A minibinder against the small subunit of 3-isopropylmalate dehydratase

The starting design is a 77-residue, three-helix minibinder that lays its first two helices against the small subunit of 3-isopropylmalate dehydratase from an unclassified Candidatus Micrarchaeota. Every structure and binding effect described here is computed, not measured.

Target: MTIIKGKVYRAGDNIDTDAIIPARHLMTTDGKELAKHAMEDYDKDFSKKPHDIMVAGTNFGQGSSREHAPLCLKASGVKCIVAKSFARIFFRNCINLGLPAVACEKADEIGSEAEIDIEKGEIKSNGKTLAFKPYSKEVSEILSSGGLISMLKKQLKES

Starting binder: NKEELEDKKEFIIFLIENFLDILEKGDDEESIGYLAIIYEKIEKLISEEEELEEEFGDKLEELGRMLAEAERRYRRR

Predicted complex (target, then binder):
Amino acid sequence: MTIIKGKVYRAGDNIDTDAIIPARHLMTTDGKELAKHAMEDYDKDFSKKPHDIMVAGTNFGQGSSREHAPLCLKASGVKCIVAKSFARIFFRNCINLGLPAVACEKADEIGSEAEIDIEKGEIKSNGKTLAFKPYSKEVSEILSSGGLISMLKKQLKES
Amino acid sequence: NKEELEDKKEFIIFLIENFLDILEKGDDEESIGYLAIIYEKIEKLISEEEELEEEFGDKLEELGRMLAEAERRYRRR
């Protein structure tokens, strides 16, 4: 399944890892617990708003290299993050967790709902079709496996 | 094919970073298996292009020594 459809939560530029998950909540690695606090300091009402797809501006996920940040978003029900750009370590952590992170220069044009075709590199929203670079074959395999560790476990069993 | 080469470089870096992260977190049998699989993937990708071997060959040798050391620590347990 490479089609992700849902309602959009919009955030701005330079959303750092403290905005995504405050440091005071990093005492647990339980995704369900972390999800309760996703975006808590940025938007108190995040959990009450639709957020199947998160759309953001530049440099999403900057700051410390905490894996809790993409984990809390995935556990809160975010199925895909679309941003103009990502901090490199945050992007890596998304891929490792099997959470698609999509760079799209025209992310501002995405409306309140979107349909994302990961394989084709297309986003349909507001009567428009926006393009993004599809993942390489190697990254796509990791995502379809549900993350890097899941893929490695499968390959270790097959060896 | 310039875009494909850059994709391979970025993926090799991604694999190296994950190798180091897994190595730091443990040296149990399962982790050693993961490191060996990642090492093999890096080795294959580097062998595909002379430029990749030039850029990453020394790093691959370093990772190989780290893997061998991790295997020795595990066997001493």

Helix 1 runs past the target's Lys133, a greasy patch around Ile95 and Ile142, and the positively charged Arg88 and Arg92. Helix 2 rests on the target helix spanning Ile149 to Leu156. Below, Glu67 and all residues numbered 88 or higher belong to the target, and the rest to the binder. Each step changes the baseline, the best design so far, and is compared with it.

The first step is I13M+E17G+K25P+Y34Q. Ile13 grazes the target's Arg88, Glu17 forms salt bridges with Arg88 and Arg92, Lys25 pairs with Glu67, and Tyr34 lies across Ile149, Leu152, Lys153 and Leu156. The variant is predicted to bind much worse. Those salt bridges vanish, Gln34 reaches only Ile149, and the binder shifts away from Lys133. Glycine and proline may also destabilize helix 1.

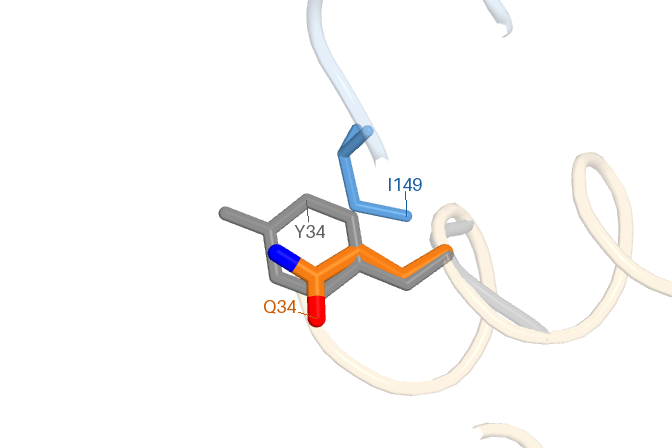
Y34Q near Ile149, with the old binder laid onto the new pose, the old side chain gray, the new one orange and target residues blue. Only one of the repeated predictions is pictured each time, with dashes for its possible hydrogen bonds; the description keeps to bonds found in a majority of the models.

Next comes E3Y+N18T+G33I+Y34V. Glu3 pairs with the target's Lys133, Asn18 hydrogen-bonds to Asn96 and touches Leu148, Gly33 skims Leu156, and Tyr34 covers its hydrophobic patch. Predicted binding is much worse. Thr18 keeps the asparagine's contacts, but Tyr3 and Ile33 find no steady partner, Val34 holds only Ile149, and the pose moves. Valine is probably too short to replace the ring.

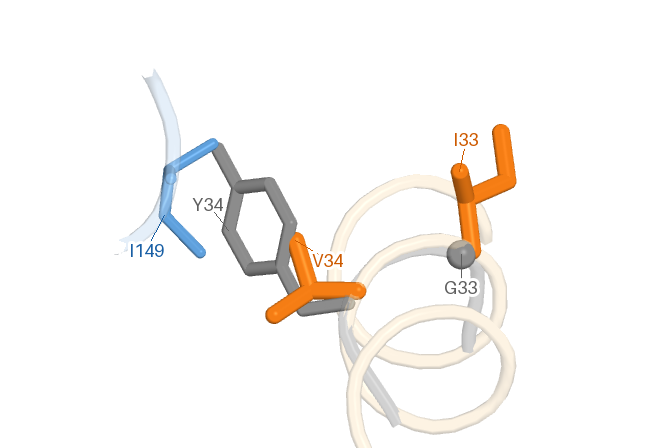
Y34V and G33I with the target's Ile149, the old binder laid onto the new pose.

In F14M+N18D+R76N, Phe14 starts against the target's Arg92, Ile95, Asn96 and Ile142, Asn18 against Asn96 and Leu148, and Arg76 away from the interface. This design is predicted to bind better and becomes the baseline. Asp18 keeps the old contacts and adds a salt bridge to Arg92, while Met14 settles on Arg92 and Ile95. Extra negative charge beside an arginine is a plausible gain, though the changes share the credit.

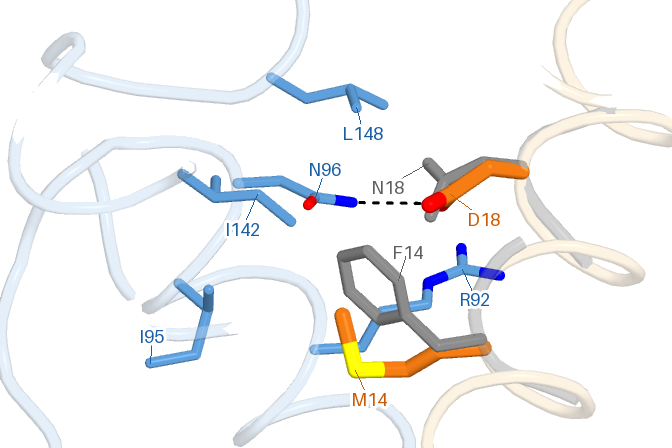
F14M and N18D among the target's Arg92, Ile95, Asn96, Ile142 and Leu148.

D7P+E17M+D21N+I37R replaces the acids that pair with the target's Lys133 (Asp7), Arg88 and Arg92 (Glu17) and Arg92 (Asp21), along with Ile37, which rests on Leu152, Gln155 and Leu156. The result is predicted to bind much worse. No reliable pose emerges, so new contacts cannot be read. Lost charges, a proline in a helix and an arginine facing leucines could all contribute.

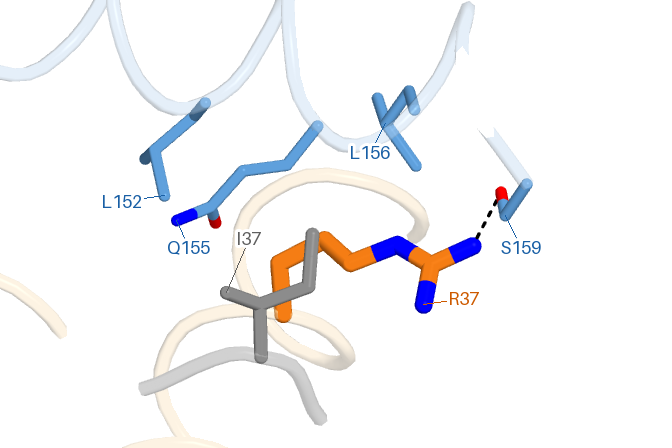
I37R with the target's Leu152, Gln155 and Leu156.

D7E+I38V alters Asp7, the partner of the target's Lys133, and Ile38, which touches Leu152. Predicted binding is about the same, and the baseline stays. Glu7 and Val38 make the same contacts, suggesting that these positions tolerate a small difference in size when the chemistry is preserved.

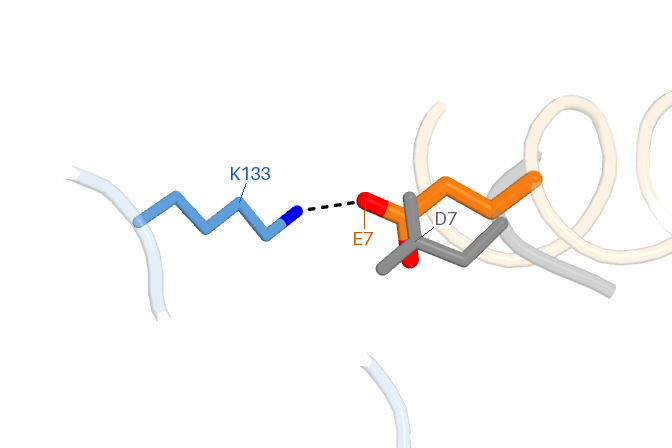
D7E beside the target's Lys133.

With I13L+E17G+D18Y, the old Ile13 brushes the target's Arg88, Glu17 pairs with Arg88 and Arg92, and Asp18 with Arg92. The design is predicted to bind much worse. Tyr18 lies on Arg92, Asn96 and Leu148 and hydrogen-bonds to the Arg92 backbone, while Gly17 hardly reaches the target and Leu13 loses touch. Added packing apparently cannot make up for the missing charges.

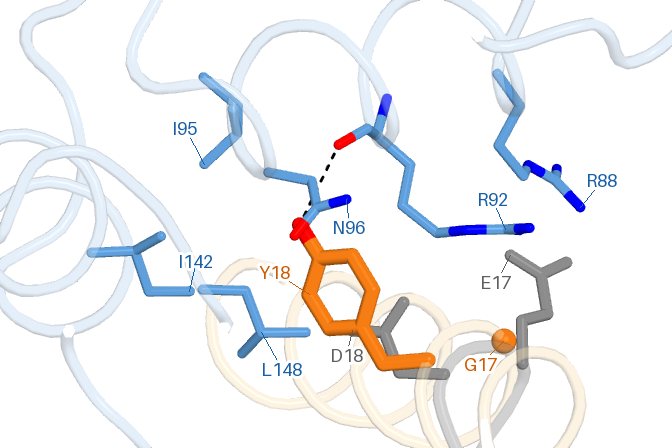
D18Y and E17G near the target's Arg88, Arg92, Asn96 and Leu148.

The next step is E3S+M14F+E17S+L45A. Glu3 pairs with the target's Lys133, Met14 sits on Arg92 and Ile95, Glu17 bridges the arginines, and Leu45 grazes Glu138. This one is predicted to bind worse. Ser3 offers Lys133 only a hydrogen bond, Phe14 meets Phe91 and Arg92, Ser17 barely reaches Arg92, and Ala45 has no steady contact. Glu10 picks up a salt bridge to Arg88, perhaps cushioning the loss.

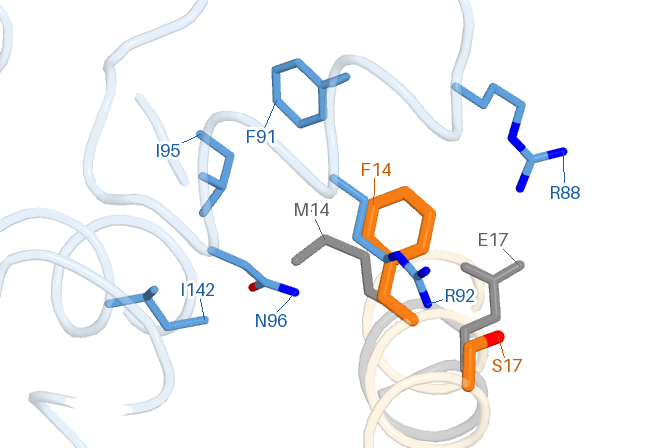
M14F and E17S near the target's Arg88, Phe91, Arg92 and Ile95.

M14Y+L45Y puts tyrosines in place of Met14, on the target's Arg92 and Ile95, and Leu45, at the edge of Glu138. The prediction is for worse binding. Yet Tyr14 adds Ile142 and a hydrogen bond to Asn96, and Tyr45 hydrogen-bonds to Glu138. The contacts do not explain this result.

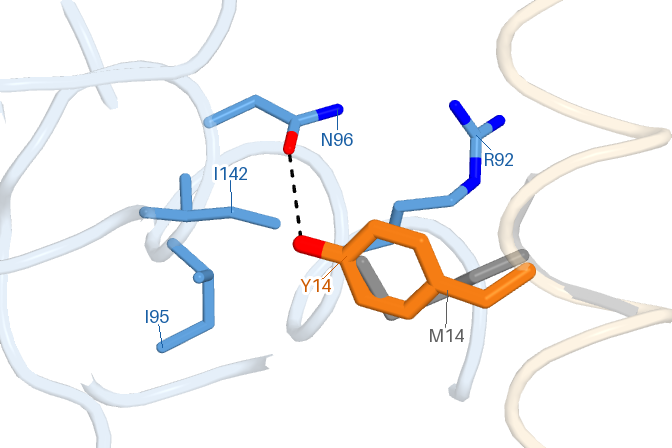
M14Y with the target's Arg92, Ile95, Asn96 and Ile142.

E17D+L23A+Y34M shortens the arginine-binding Glu17, trims Leu23, which has no steady target contact, and replaces Tyr34 on the patch from Ile149 to Leu156. The variant is predicted to bind much worse. Asp17 keeps the salt bridge to the target's Arg88 but not to Arg92, and Met34 touches only Leu152. Reach probably matters at position 17, and breadth at 34.

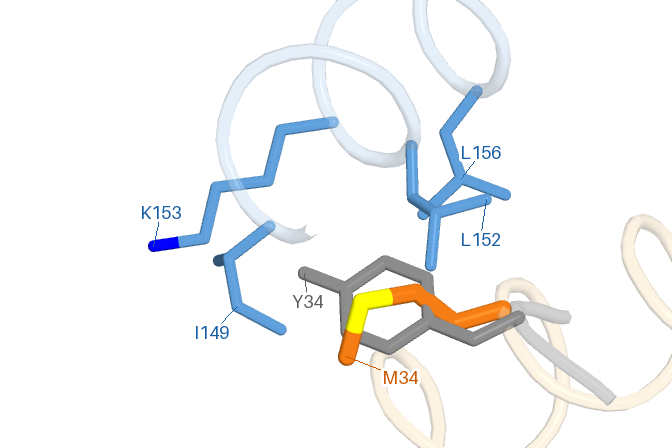
Y34M facing the target's Ile149, Leu152, Lys153 and Leu156.

In K9R+F11A, Lys9 has no steady partner, while Phe11 presses on the target's Glu138, Val139 and Ile142. The pair is predicted to bind better and is carried forward. Arg9 stays clear of the target and Ala11 touches only Glu138, but Asp7 now meets Ser136 and Lys41 forms a salt bridge with Glu141. Removing the ring may let the helices seat more comfortably.

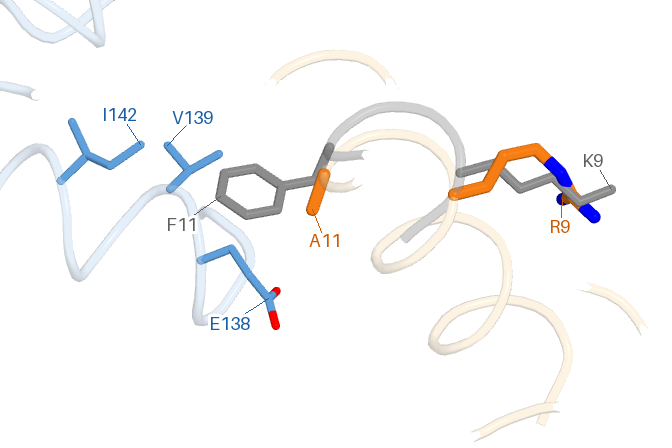
F11A and K9R, with the target's Glu138, Val139 and Ile142.

Then comes E3D+M14I+E17V+I22L. Glu3 pairs with the target's Lys133, Met14 rests on Arg92 and Ile95, Glu17 holds the arginines, and Ile22 skims Leu152. Binding is predicted to be much worse, and the model finds no trustworthy pose. Losing the charge at 17 is one likely cause, and beta-branched valine and isoleucine may also suit the helix less well.

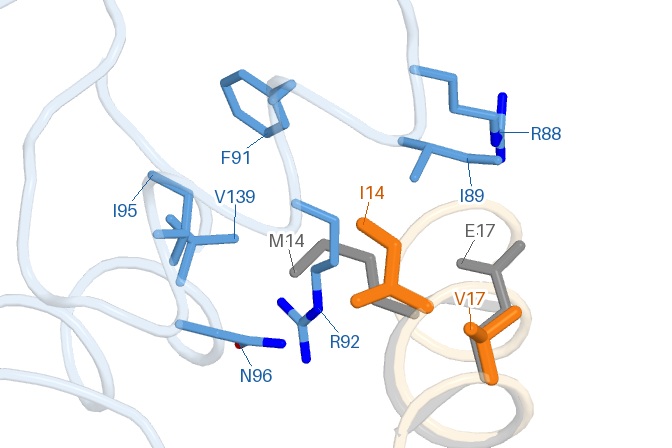
M14I and E17V near the target's Arg88, Phe91, Arg92 and Ile95.

I46L+E49Y+E50P+Y74N changes residues with no steady target contact, at the end of helix 2, in the following loop and in helix 3. The design is predicted to bind better and becomes the baseline. The new side chains also stay off the target, but Lys8 gains a salt bridge with Glu138. The effect is presumably indirect, perhaps through the turn, since proline often suits the start of a helix.

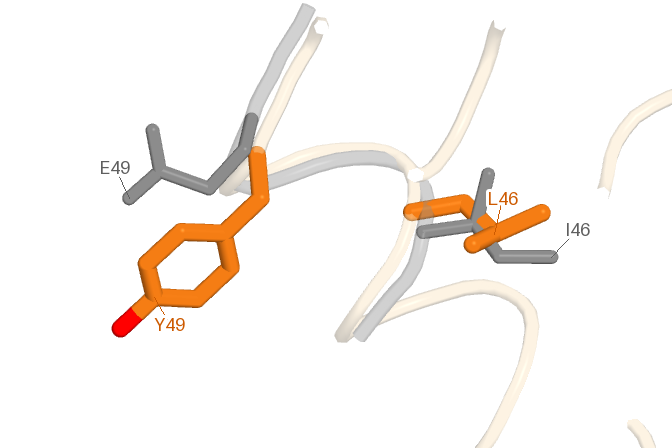
I46L and E49Y, with no target residue close enough to draw.

K8H+D18H replaces Lys8, paired with the target's Glu138, and Asp18, paired with Arg92. Much worse binding is predicted. His8 hydrogen-bonds to Glu138 and His18 to Asn96, but neither forms a salt bridge, and Asp21 lets go of Arg92. Mostly neutral histidine seems a poor substitute for either charge.

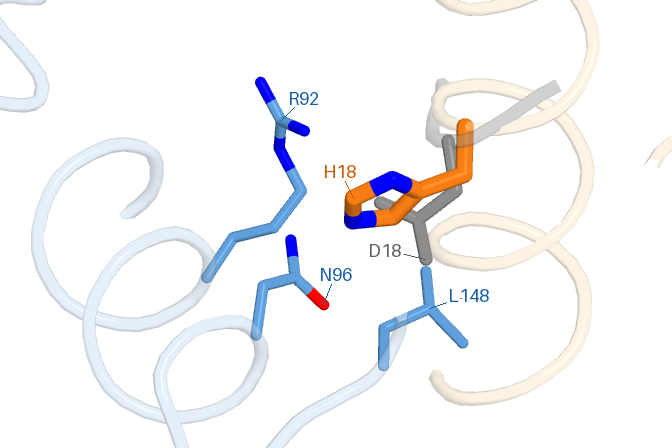
D18H among the target's Arg92, Asn96 and Leu148.

In E3I+E10Y+A11G, Glu3 begins paired with the target's Lys133, Glu10 just within reach of Arg88, and Ala11 against Glu138. The variant is predicted to bind much worse. Tyr10 gains packing on Arg88 and Phe91, but Ile3 only grazes Lys133 and Gly11 loses contact. The missing salt bridge and a floppier helix may outweigh the new ring.

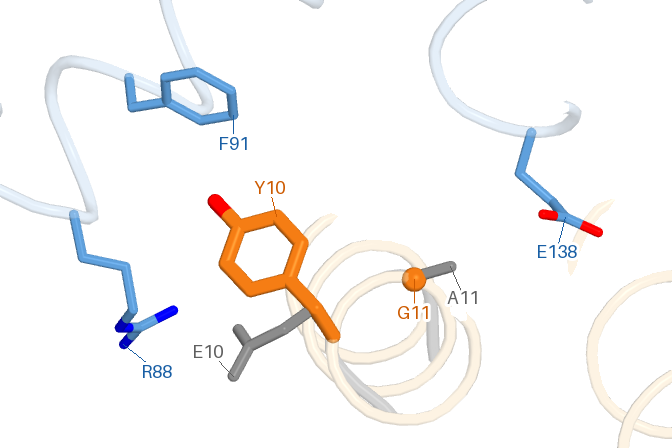
E10Y and A11G with the target's Arg88, Phe91 and Glu138.

E17W+L45Y swaps out Glu17, bridging the target's Arg88 and Arg92, and Leu45, which by now rests on Glu138. This too is predicted to bind much worse. Trp17 lies on Arg92 and Tyr45 hardly meets Glu138, while the salt bridges from Asp21 to Arg92 and Lys41 to Glu141 disappear. The rings appear to disturb neighboring charge pairs as well.

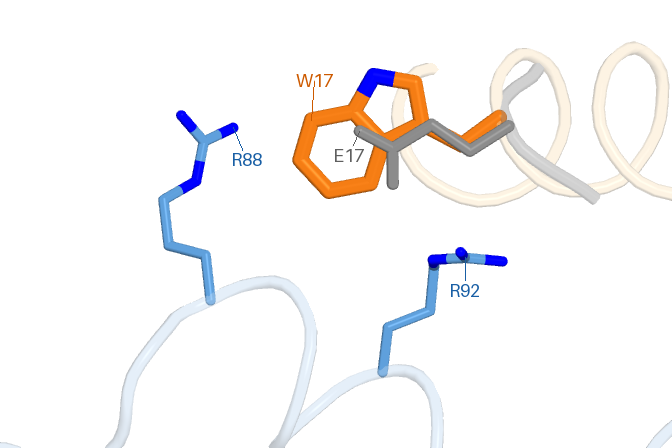
E17W beside the target's Arg88 and Arg92.

A11H+G33V enlarges Ala11, against the target's Glu138, and Gly33, which skims Leu156. Predicted binding is much worse. His11 and Val33 touch those same residues, but Met14 loses Ile95, Tyr34 loses Leu156 and Ile37 loses Gln155. Extra bulk in these close spots probably props the binder away.

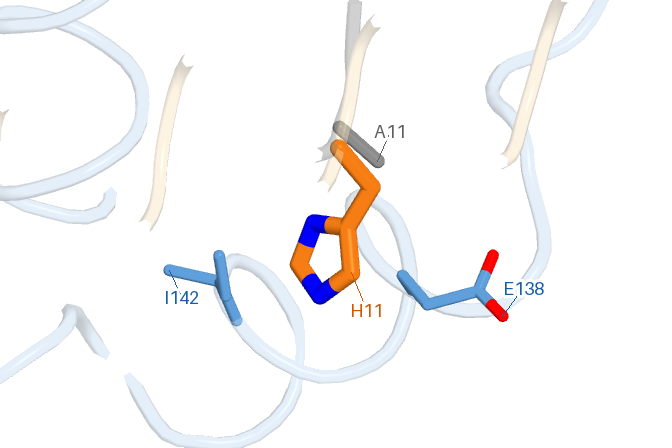
A11H near the target's Glu138 and Ile142.

M14F+D18N+I37L+N76R restores the starting residues at 14, 18 and 76 and alters Ile37. Met14 touches the target's Arg92 and Ile95, Asp18 pairs with Arg92, Ile37 lies on Leu152, Gln155 and Leu156, and Asn76 has no steady contact. The design is predicted to bind much worse. Leu37 keeps its partners and Phe14 adds Ile142, but Asn18 loses the salt bridge and Lys41 parts from Glu141. This supports the earlier changes as a group.

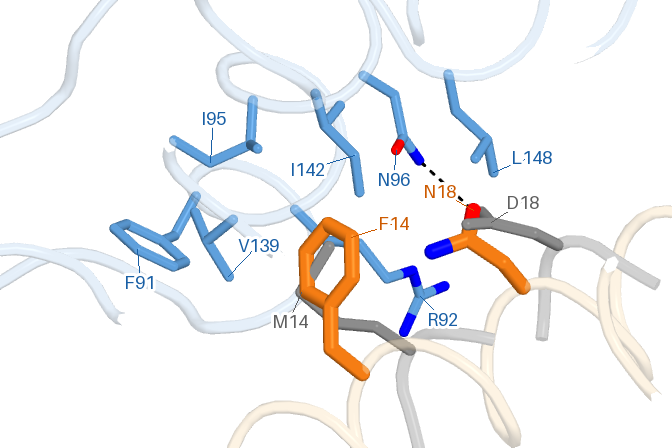
M14F and D18N with the target's Arg92, Ile95, Asn96, Ile142 and Leu148.

E30D+Y34H shortens Glu30, which brushes the target's Lys153 and Leu156, and replaces the broadly packed Tyr34. The pair is predicted to bind worse. Asp30 grazes only Leu156, and His34 keeps Leu152 and Leu156 but loses Ile149 and Lys153. The smaller, more polar ring likely covers too little of the patch.

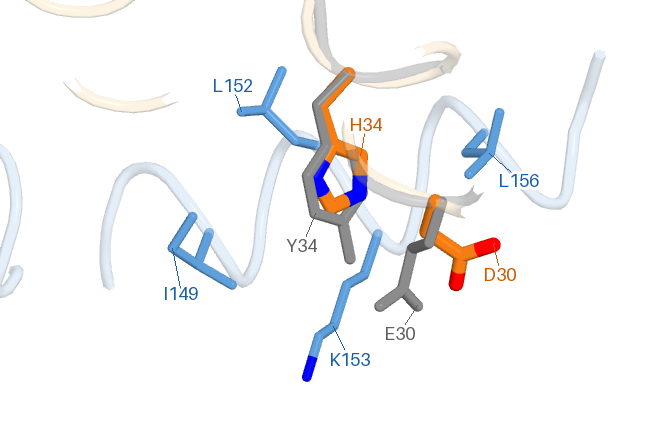
Y34H and E30D facing the target's Ile149, Leu152, Lys153 and Leu156.

The best design combines F14M+N18D+R76N, K9R+F11A and I46L+E49Y+E50P+Y74N. It is predicted to bind much better than the start, with a confidently modelled interface.

Final binder: NKEELEDKREAIIMLIEDFLDILEKGDDEESIGYLAIIYEKIEKLLSEYPELEEEFGDKLEELGRMLAEAERRNRNR

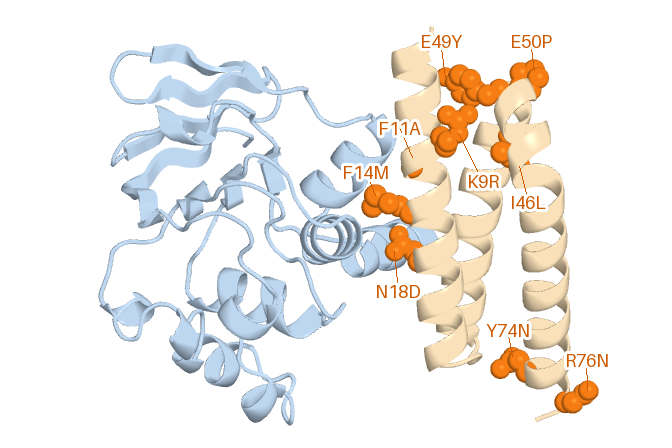
The final complex, with the target pale blue, the binder pale orange and side chains that differ from the start as orange spheres.

No change was tested alone, so the lessons rest on recurring patterns. On helix 1, the predictions favor matched charges: Glu17, Asp18 and Asp21 facing the target's Arg88 and Arg92, Glu3 and an acid at 7 facing Lys133, and Lys8 facing Glu138. On helix 2, they favor a broad tyrosine at 34 and aliphatic side chains at 37 and 38 over the patch around Leu152, with Lys41 reaching Glu141 and Gln155. The preferred designs also have flexible methionine at 14 against Ile95, leucine at 45, and small residues where space seems tight, alanine at 11 and glycine at 33.

The predictions argue against trading those charges for neutral side chains, shortening Glu17, shrinking Tyr34, or putting glycine or proline inside helix 1. They also disfavor added bulk at 11, 14, 33 and 45, even when it brings new contacts.